# Shaping a minibinder against cytidine deaminase

The starting design was a 79-residue, four-helix minibinder set against cytidine deaminase from Bacteroidota. Every structure and outcome here was computed, not measured in a laboratory.

Target sequence: MITKDFHIQYVEYSWEEFAMLPEHQLYEVAHQAAVQAYAPYSGFHVGAAIQLDDGRVFWASNQENKAYPSGICAERAVIYYVQANYPGQTIQKLLLVANHESLQTDEPVYPCGACRQVLVEAEERQKSPIEIWMTGKNRVHQVQSCSDLLPLKFIL

Starting design: GKKKIIKKLFDYYFKRFKKARKRADKRPKSDPESIKRLDKYIKLLENAENGSPEEKEKALREIYKDLGFSKFFERLLKQ

Folding the sequences together gives this model.
Amino acid sequence: MITKDFHIQYVEYSWEEFAMLPEHQLYEVAHQAAVQAYAPYSGFHVGAAIQLDDGRVFWASNQENKAYPSGICAERAVIYYVQANYPGQTIQKLLLVANHESLQTDEPVYPCGACRQVLVEAEERQKSPIEIWMTGKNRVHQVQSCSDLLPLKFIL
Amino acid sequence: GKKKIIKKLFDYYFKRFKKARKRADKRPKSDPESIKRLDKYIKLLENAENGSPEEKEKALREIYKDLGFSKFFERLLKQ
């Protein structure tokens, strides 16, 4: 029997530190995108902003459906838009904002498992890491690659 | 201060755009608009590389204007 370990690093920024980073630009975009979310079932208004490696920024919000499989998370919506319309471009980073009227969003909100798989495959397709920035009202967590959110990932 | 913010942003974009430009050379079909954009930004930064903080700020301002984020850049400098 052999015990093995994973070593995964994430960065934590205070909000004050994050406000001075260029990535705060993506927060402003994602925050505005979250206003346009359709979330009558969960109450979570999620915005996602991506930046291509040439600096261009795209965004989307979650659009829920009473038949849940017909809904789409913010990150999937923006990734699929970019992949469909700019298939030769590299996604450099993605930033998430989540707001809820009654629940606290002081801590970062992370992608769900299904969206983590979408992110990992997008990273594999482009053969370049995608930074993931997960914001909360008090602090921001950042990983250098989507693969760090999904250890022992589904891959052949 | 403002000069420290400018230096950090300059080094950040210079490194990232150069990496992106190298990556575009390895892709079988790179978007010509993306290549044109990257070449423009890298040239602006190269011309200011050994310049004053003011020259670097001018290069960054032009890049942020081209990307449509001038207001964010100005707010960042006022912090």

The binder's first helix ran from the target's Met20 and Pro22, met by binder Ile5, Leu9 and Tyr12, to an acidic target loop carrying Asp53 and Asp54. The following binder loop lay beside target Gly88 to Thr90, and the second helix beside target Asp54 and Arg56. Binder Leu67 rested on target Gly55, while the fourth helix covered the target's helical surface around Gln25.

Each round made substitutions in the template, meaning the best binder so far.

## Round 1

Tyrosine in place of Phe17, in the first helix, came out behind in the prediction. Either ring lay against target Asp54, and binder Arg27 gained contact with target Gly88, so the contacts did not explain the setback.

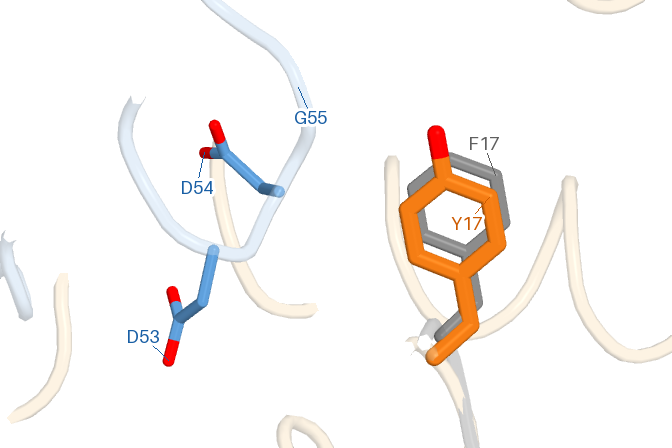
Tyrosine (orange) in place of Phe17 (gray), beside target Asp53, Asp54 and Gly55 (blue). Here and below, any dashes link polar atoms that lie close in one sampled model; only those that persist from model to model count as bonds in the text.

## Round 2

With leucine in place of Arg16, also in the first helix, predicted binding was far weaker. Although close to the positive target Lys93, arginine had hydrogen-bonded to target Gln92 and formed a salt bridge with target Glu131. Leucine can do neither, which may be why the variant could not be placed reliably.

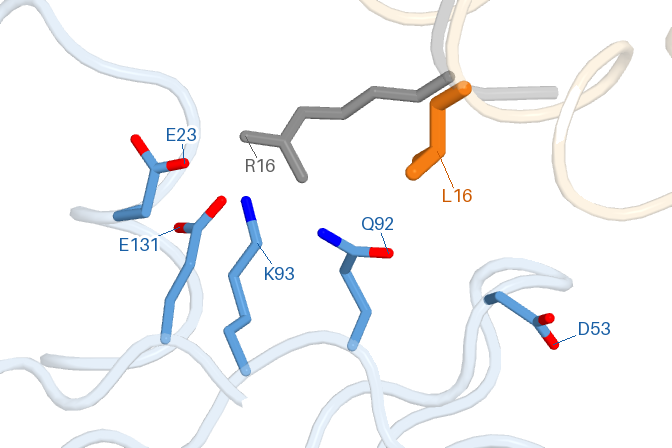
Leucine in place of Arg16, near target Gln92, Lys93 and Glu131.

## Round 3

Aspartate in place of Lys29, in the loop after the first helix, was predicted to boost binding and entered the template. Both residues only grazed target Gly88, but binder Arg27 gained contacts with that glycine and the backbone of target Gln89. Binder Asp31 also formed a backbone hydrogen bond to the glycine, while binder Arg23 left target Thr90. Reversing the charge may have helped the loop settle.

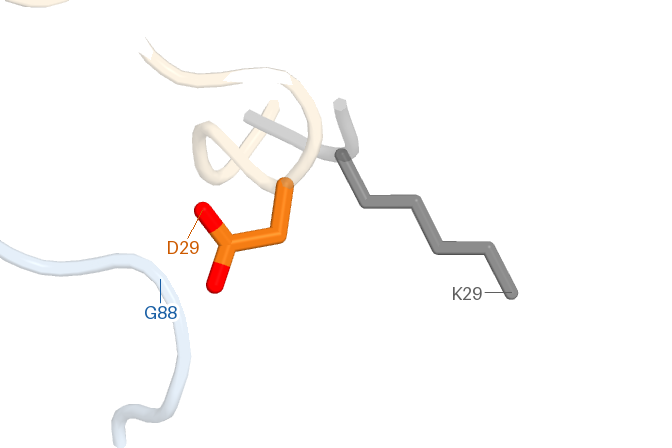
Aspartate in place of Lys29, beside target Gly88.

## Round 4

Serine in place of Leu67 and histidine in place of Phe72 were strongly disfavored by the calculation. The small serine gave up leucine's third-helix packing on target Gly55 and Arg56. Histidine stayed against target His24 and Gln25, hydrogen-bonding to the latter's backbone, but lost target Pro22 and Glu28. Reduced nonpolar coverage probably hurt, though neither substitution was tested alone.

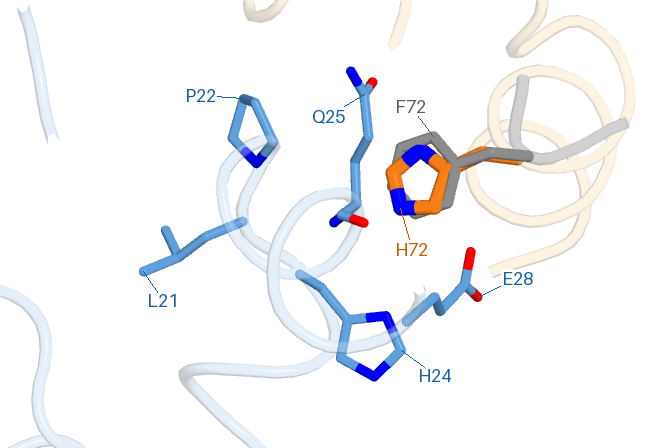
Histidine in place of Phe72, among target Pro22, His24, Gln25 and Glu28.

## Round 5

Tyrosine in place of Phe17, now on the Asp29 template, came out far behind in the prediction. Phenylalanine had rested on target Asp54, but the variant gave no dependable arrangement from which to judge the added hydroxyl.

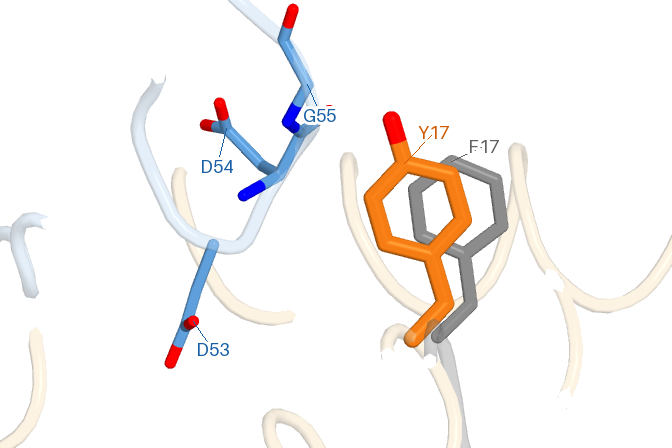
Tyrosine in place of Phe17, overlaid on the template's pose beside target Asp53 to Gly55.

## Round 6

Alanine in place of Ser30 left predicted binding about the same, and serine was kept. Either loop residue merely brushed target Gly88, suggesting that the hydroxyl contributed little.

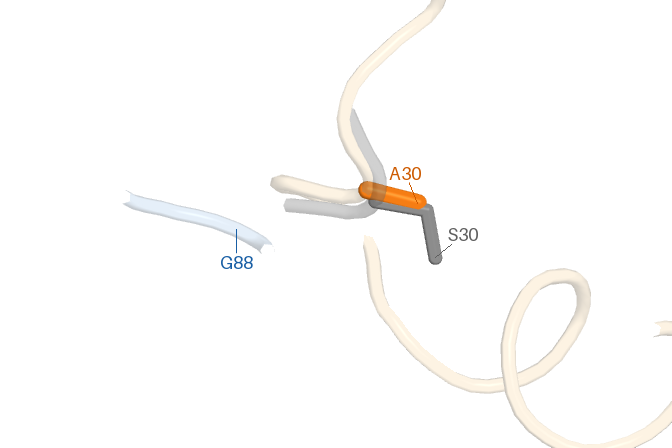
Alanine in place of Ser30, beside target Gly88.

## Round 7

Leucine in place of Arg27 was predicted to diminish binding sharply. From the binder's loop, arginine had lain on target Gly88 and hydrogen-bonded to target Thr90 and the Gln89 backbone. Leucine made no lasting contact, and binder Asp31 lost its backbone bond too. This polar stretch seemed to need a long hydrogen-bond donor.

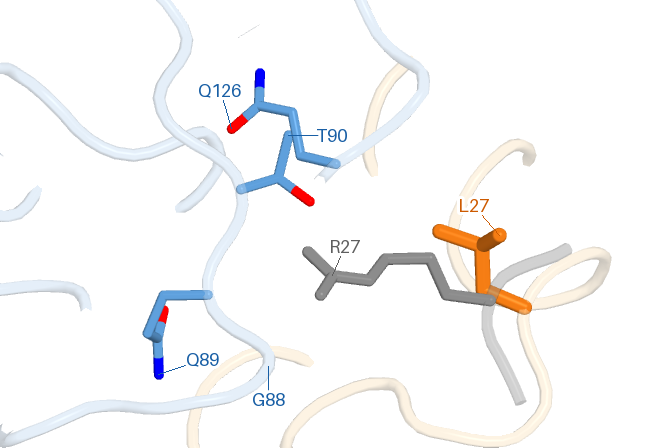
Leucine in place of Arg27, facing target Gly88, Gln89 and Thr90.

## Round 8

Phenylalanine in place of Tyr13, asparagine in place of Arg23 and tryptophan in place of Phe69 made the design much less likely to bind, by the model. Tryptophan kept the packing on target Gln25, Val29 and Val57. In the first helix, however, position 13 lost its light touch on target Pro22 and Gln25, and the short, neutral asparagine lost the salt bridge to target Asp53. That bridge was a plausible cause, though not isolated here.

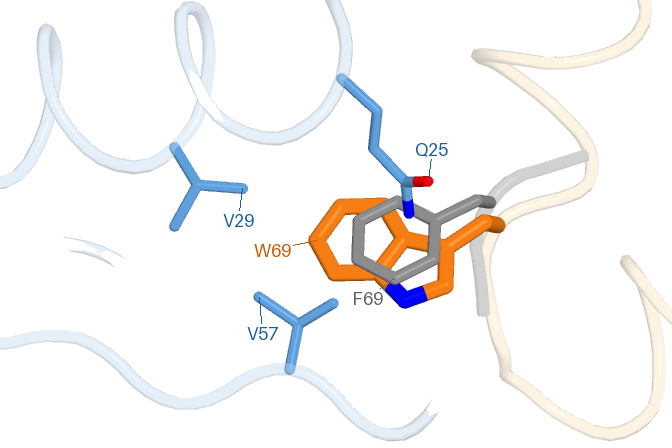
Tryptophan in place of Phe69, beside target Gln25, Val29 and Val57.

## Round 9

Tyrosine in place of Phe17 with arginine in place of Lys18 gave far weaker predicted binding. The ring still met target Asp54, and position 18 stayed off the interface. Binder Asp31 lost its backbone bond to target Gly88, but the local contacts offered no explanation.

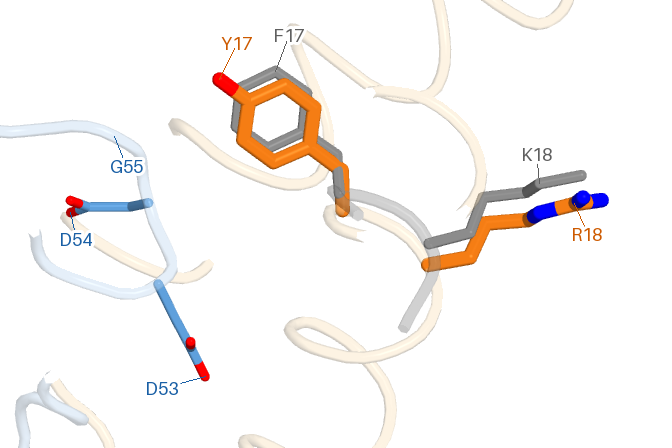
Tyrosine in place of Phe17 and arginine in place of Lys18, with target Asp53 to Gly55.

## Round 10

Phenylalanine in place of Lys8, tyrosine in place of Phe17 and asparagine in place of Leu67 fell far behind in the prediction. The lysine had no regular partner, whereas the other two original residues had covered target Asp54 to Arg56. The variant's placement was uncertain, and the three effects could not be separated.

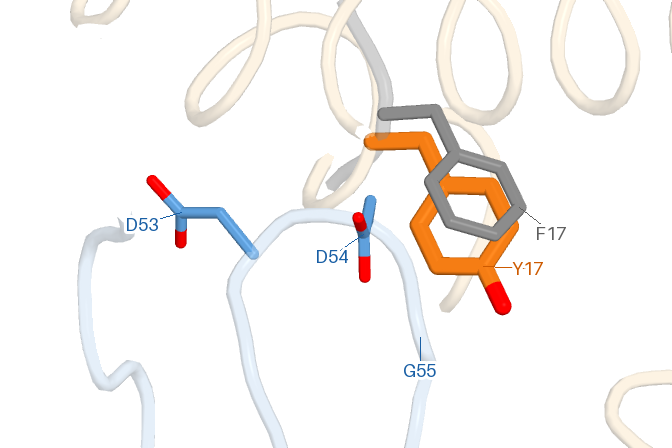
Tyrosine in place of Phe17, superimposed on the template's pose near target Asp53 to Gly55.

## Round 11

Lysine in place of Tyr12 and tryptophan in place of Phe17 were heavily disfavored by the calculation. Tyrosine had covered target Pro22 and hydrogen-bonded to target Glu23 and Lys93. The new lysine might repel target Lys93, and tryptophan might crowd target Asp54, but no trustworthy structure emerged to check either idea.

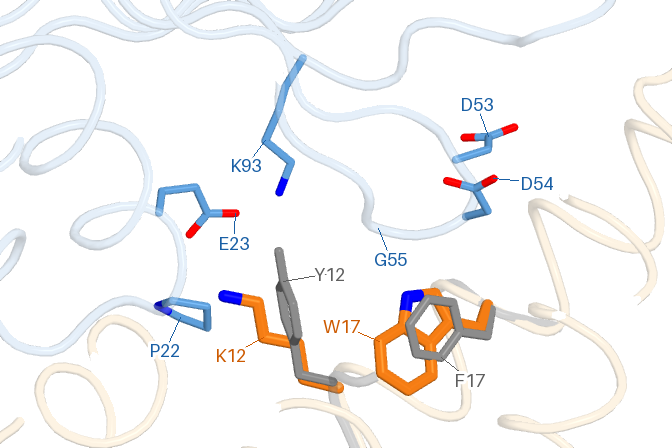
Lysine in place of Tyr12 and tryptophan in place of Phe17, on the template's pose with target Pro22, Glu23, Asp54 and Lys93.

## Round 12

Alanine in place of Lys22, alanine in place of Asp31 and isoleucine in place of Leu38 came out ahead in the prediction, and all three joined the template. Position 22 remained off the interface. Binder Ala31 gave up a salt bridge to target Arg56 and a hydrogen bond to target Gln89, but nestled against target Gly88 with the backbone bond intact. From the second helix, isoleucine reached target Asp53 as well as Asp54, and binder Glu33 took up a bond to target Gln89. Closer overall fit may have outweighed the lost charge pair.

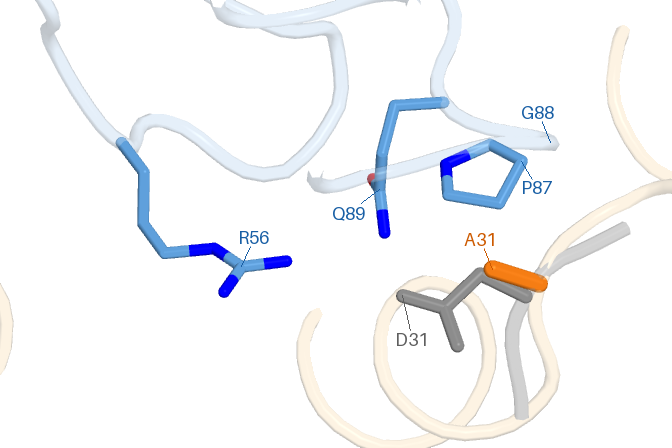
Alanine in place of Asp31, near target Arg56, Gly88 and Gln89.

## Round 13

Tyrosine in place of Phe17 together with alanine in place of Ser30 came out about level in the prediction and was not carried forward. As before, the ring lay on target Asp54 and the loop residue skimmed target Gly88.

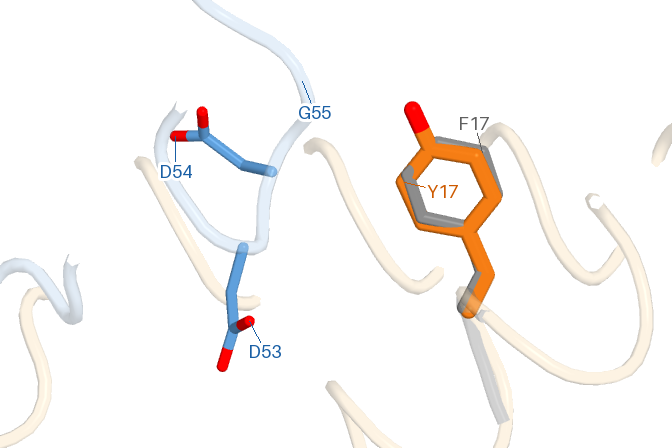
Tyrosine in place of Phe17, alongside target Asp53 to Gly55.

## Round 14

Tyrosine in place of Phe17, alone on the same template, made predicted binding far weaker. Phenylalanine's seat on target Asp54 gave way to an uncertain placement of the binder. The contacts did not explain the contrast with round 13.

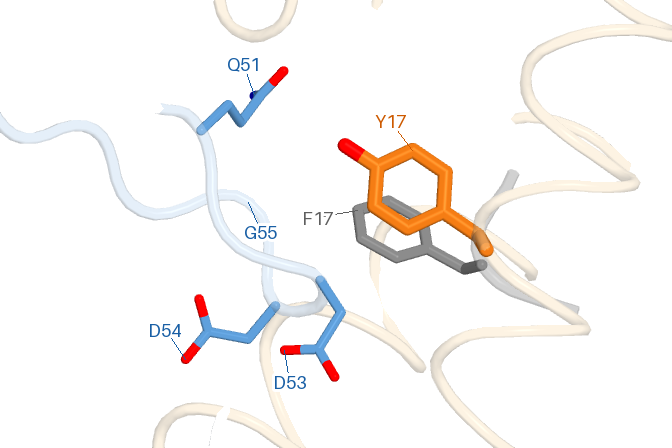
Tyrosine in place of Phe17, with target Gln51 and Asp53 to Gly55.

## Round 15

Glutamate in place of Ala20 left the design far less likely to bind, by the model. This first-helix alanine had sat against target Asp53. A longer, negative side chain there probably brought both crowding and repulsion, and no convincing complex was found.

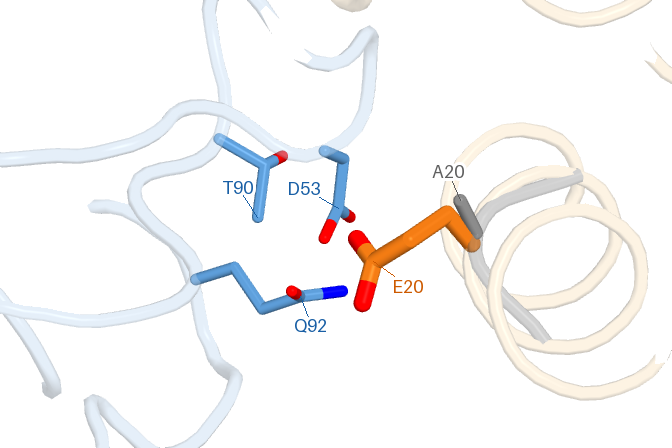
Glutamate in place of Ala20, overlaid on the template's pose near target Asp53, Thr90 and Gln92.

## Round 16

Isoleucine in place of Arg23 was predicted to diminish binding. It exchanged the salt bridge with target Asp53 for packing on target Ser128, apparently a poor trade beside an acidic loop.

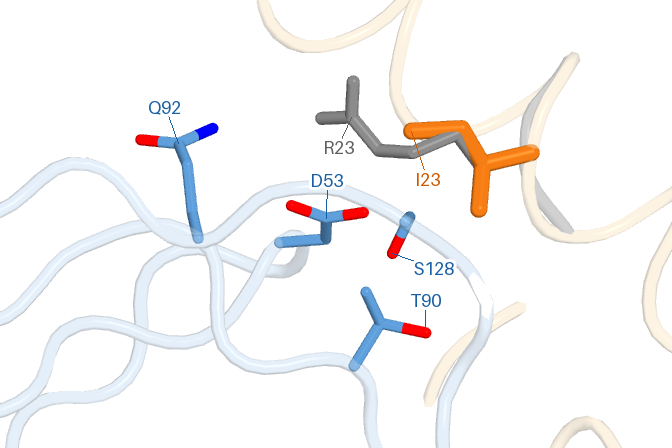
Isoleucine in place of Arg23, near target Asp53 and Ser128.

## Round 17

With phenylalanine in place of Leu9 and methionine in place of Leu76, predicted binding was stronger, and both were kept. The larger first-helix side chain covered target Leu21 as well as Pro22, while methionine preserved the fourth helix's contact with target Met20. Binder Ile5 regained target Met20, and binder Tyr13 settled on target Pro22 as binder Phe72 left it. The pair probably fitted this nonpolar patch better.

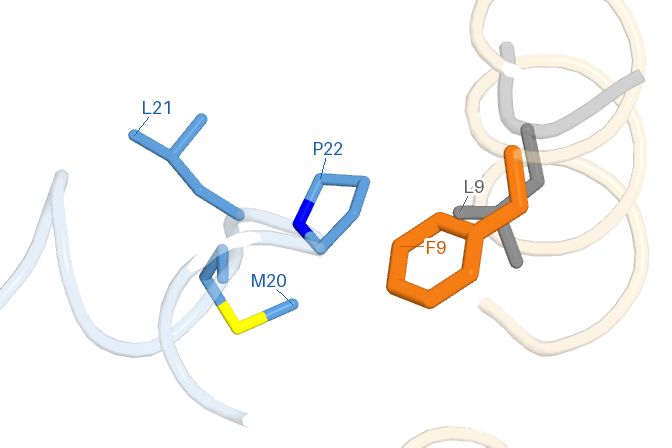
Phenylalanine in place of Leu9, beside target Met20, Leu21 and Pro22.

## Round 18

Alanine in place of Phe9 and tyrosine in place of Arg27 landed far behind in the prediction. Alanine no longer reached target Leu21 or Pro22. Tyrosine abandoned arginine's network at target Gly88 to Thr90, instead touching target Lys127 and bonding to its backbone. Either loss could have mattered.

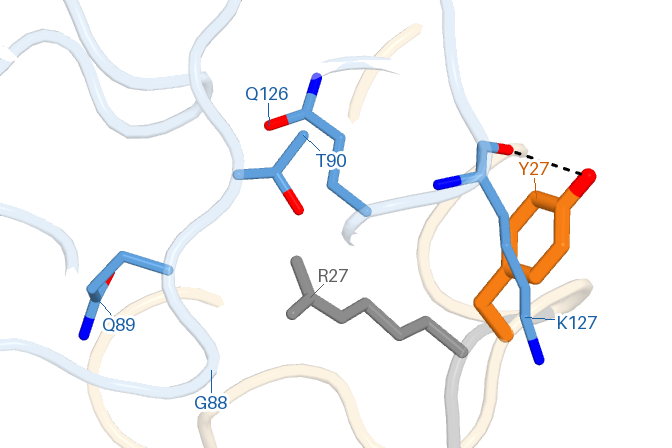
Tyrosine in place of Arg27, with target Gly88 to Thr90, Gln126 and Lys127.

## Round 19

Methionine in place of Ile5, histidine in place of Phe17 and valine in place of Ala20 were strongly disfavored by the calculation. The original first-helix residues had touched target Met20, Asp54 and Asp53, respectively. Valine, like glutamate earlier, may have been too bulky, but the variant had no reliable pose and no single cause could be assigned.

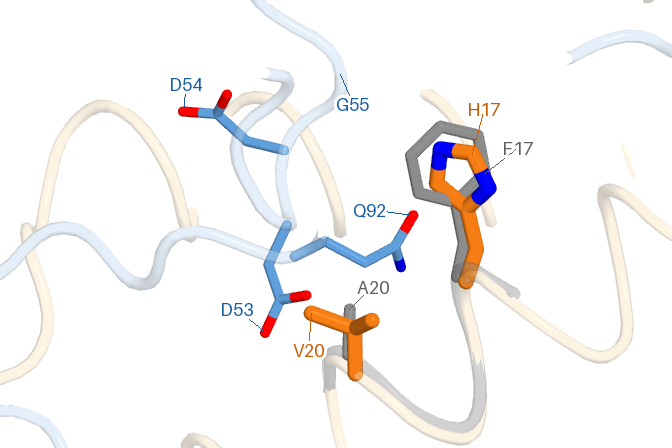
Histidine in place of Phe17 and valine in place of Ala20, on the template's pose near target Asp53 and Asp54.

## What this target wants from a binder

The best design was the template from round 17, far ahead of the start in the prediction. Its new residues were Phe9, Ala22, Asp29, Ala31, Ile38 and Met76.

Final design: GKKKIIKKFFDYYFKRFKKARARADKRPDSAPESIKRIDKYIKLLENAENGSPEEKEKALREIYKDLGFSKFFERMLKQ

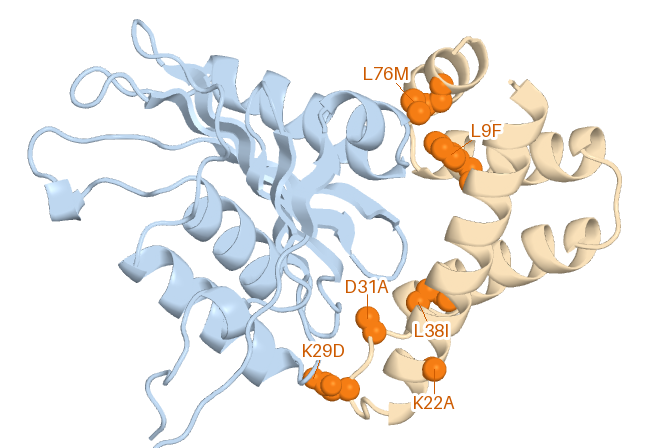
The final complex, with the target pale blue, the binder pale orange and side chains that differ from the start as orange spheres.

The predictions favored large nonpolar or aromatic side chains over the target's Met20 to Val29 surface, supplied by binder Phe9, Tyr12, Phe69, Phe72 and Met76, with Leu67 alongside. At the target's acidic loop, they favored binder phenylalanine at 17, a small alanine at 20 and a positive arginine at 23. Along target Gly88 to Thr90, they favored hydrogen bonds from binder Arg27 and the backbone at 31, with aspartate at 29.

The clearest things to avoid, by the model, were aliphatic replacements for the binder's arginines at 16, 23 and 27, an acid at 20, and tyrosine at 17, which at best broke even. Smaller or more polar residues at 9, 12, 67 and 72 were also disfavored, though only tested alongside other substitutions.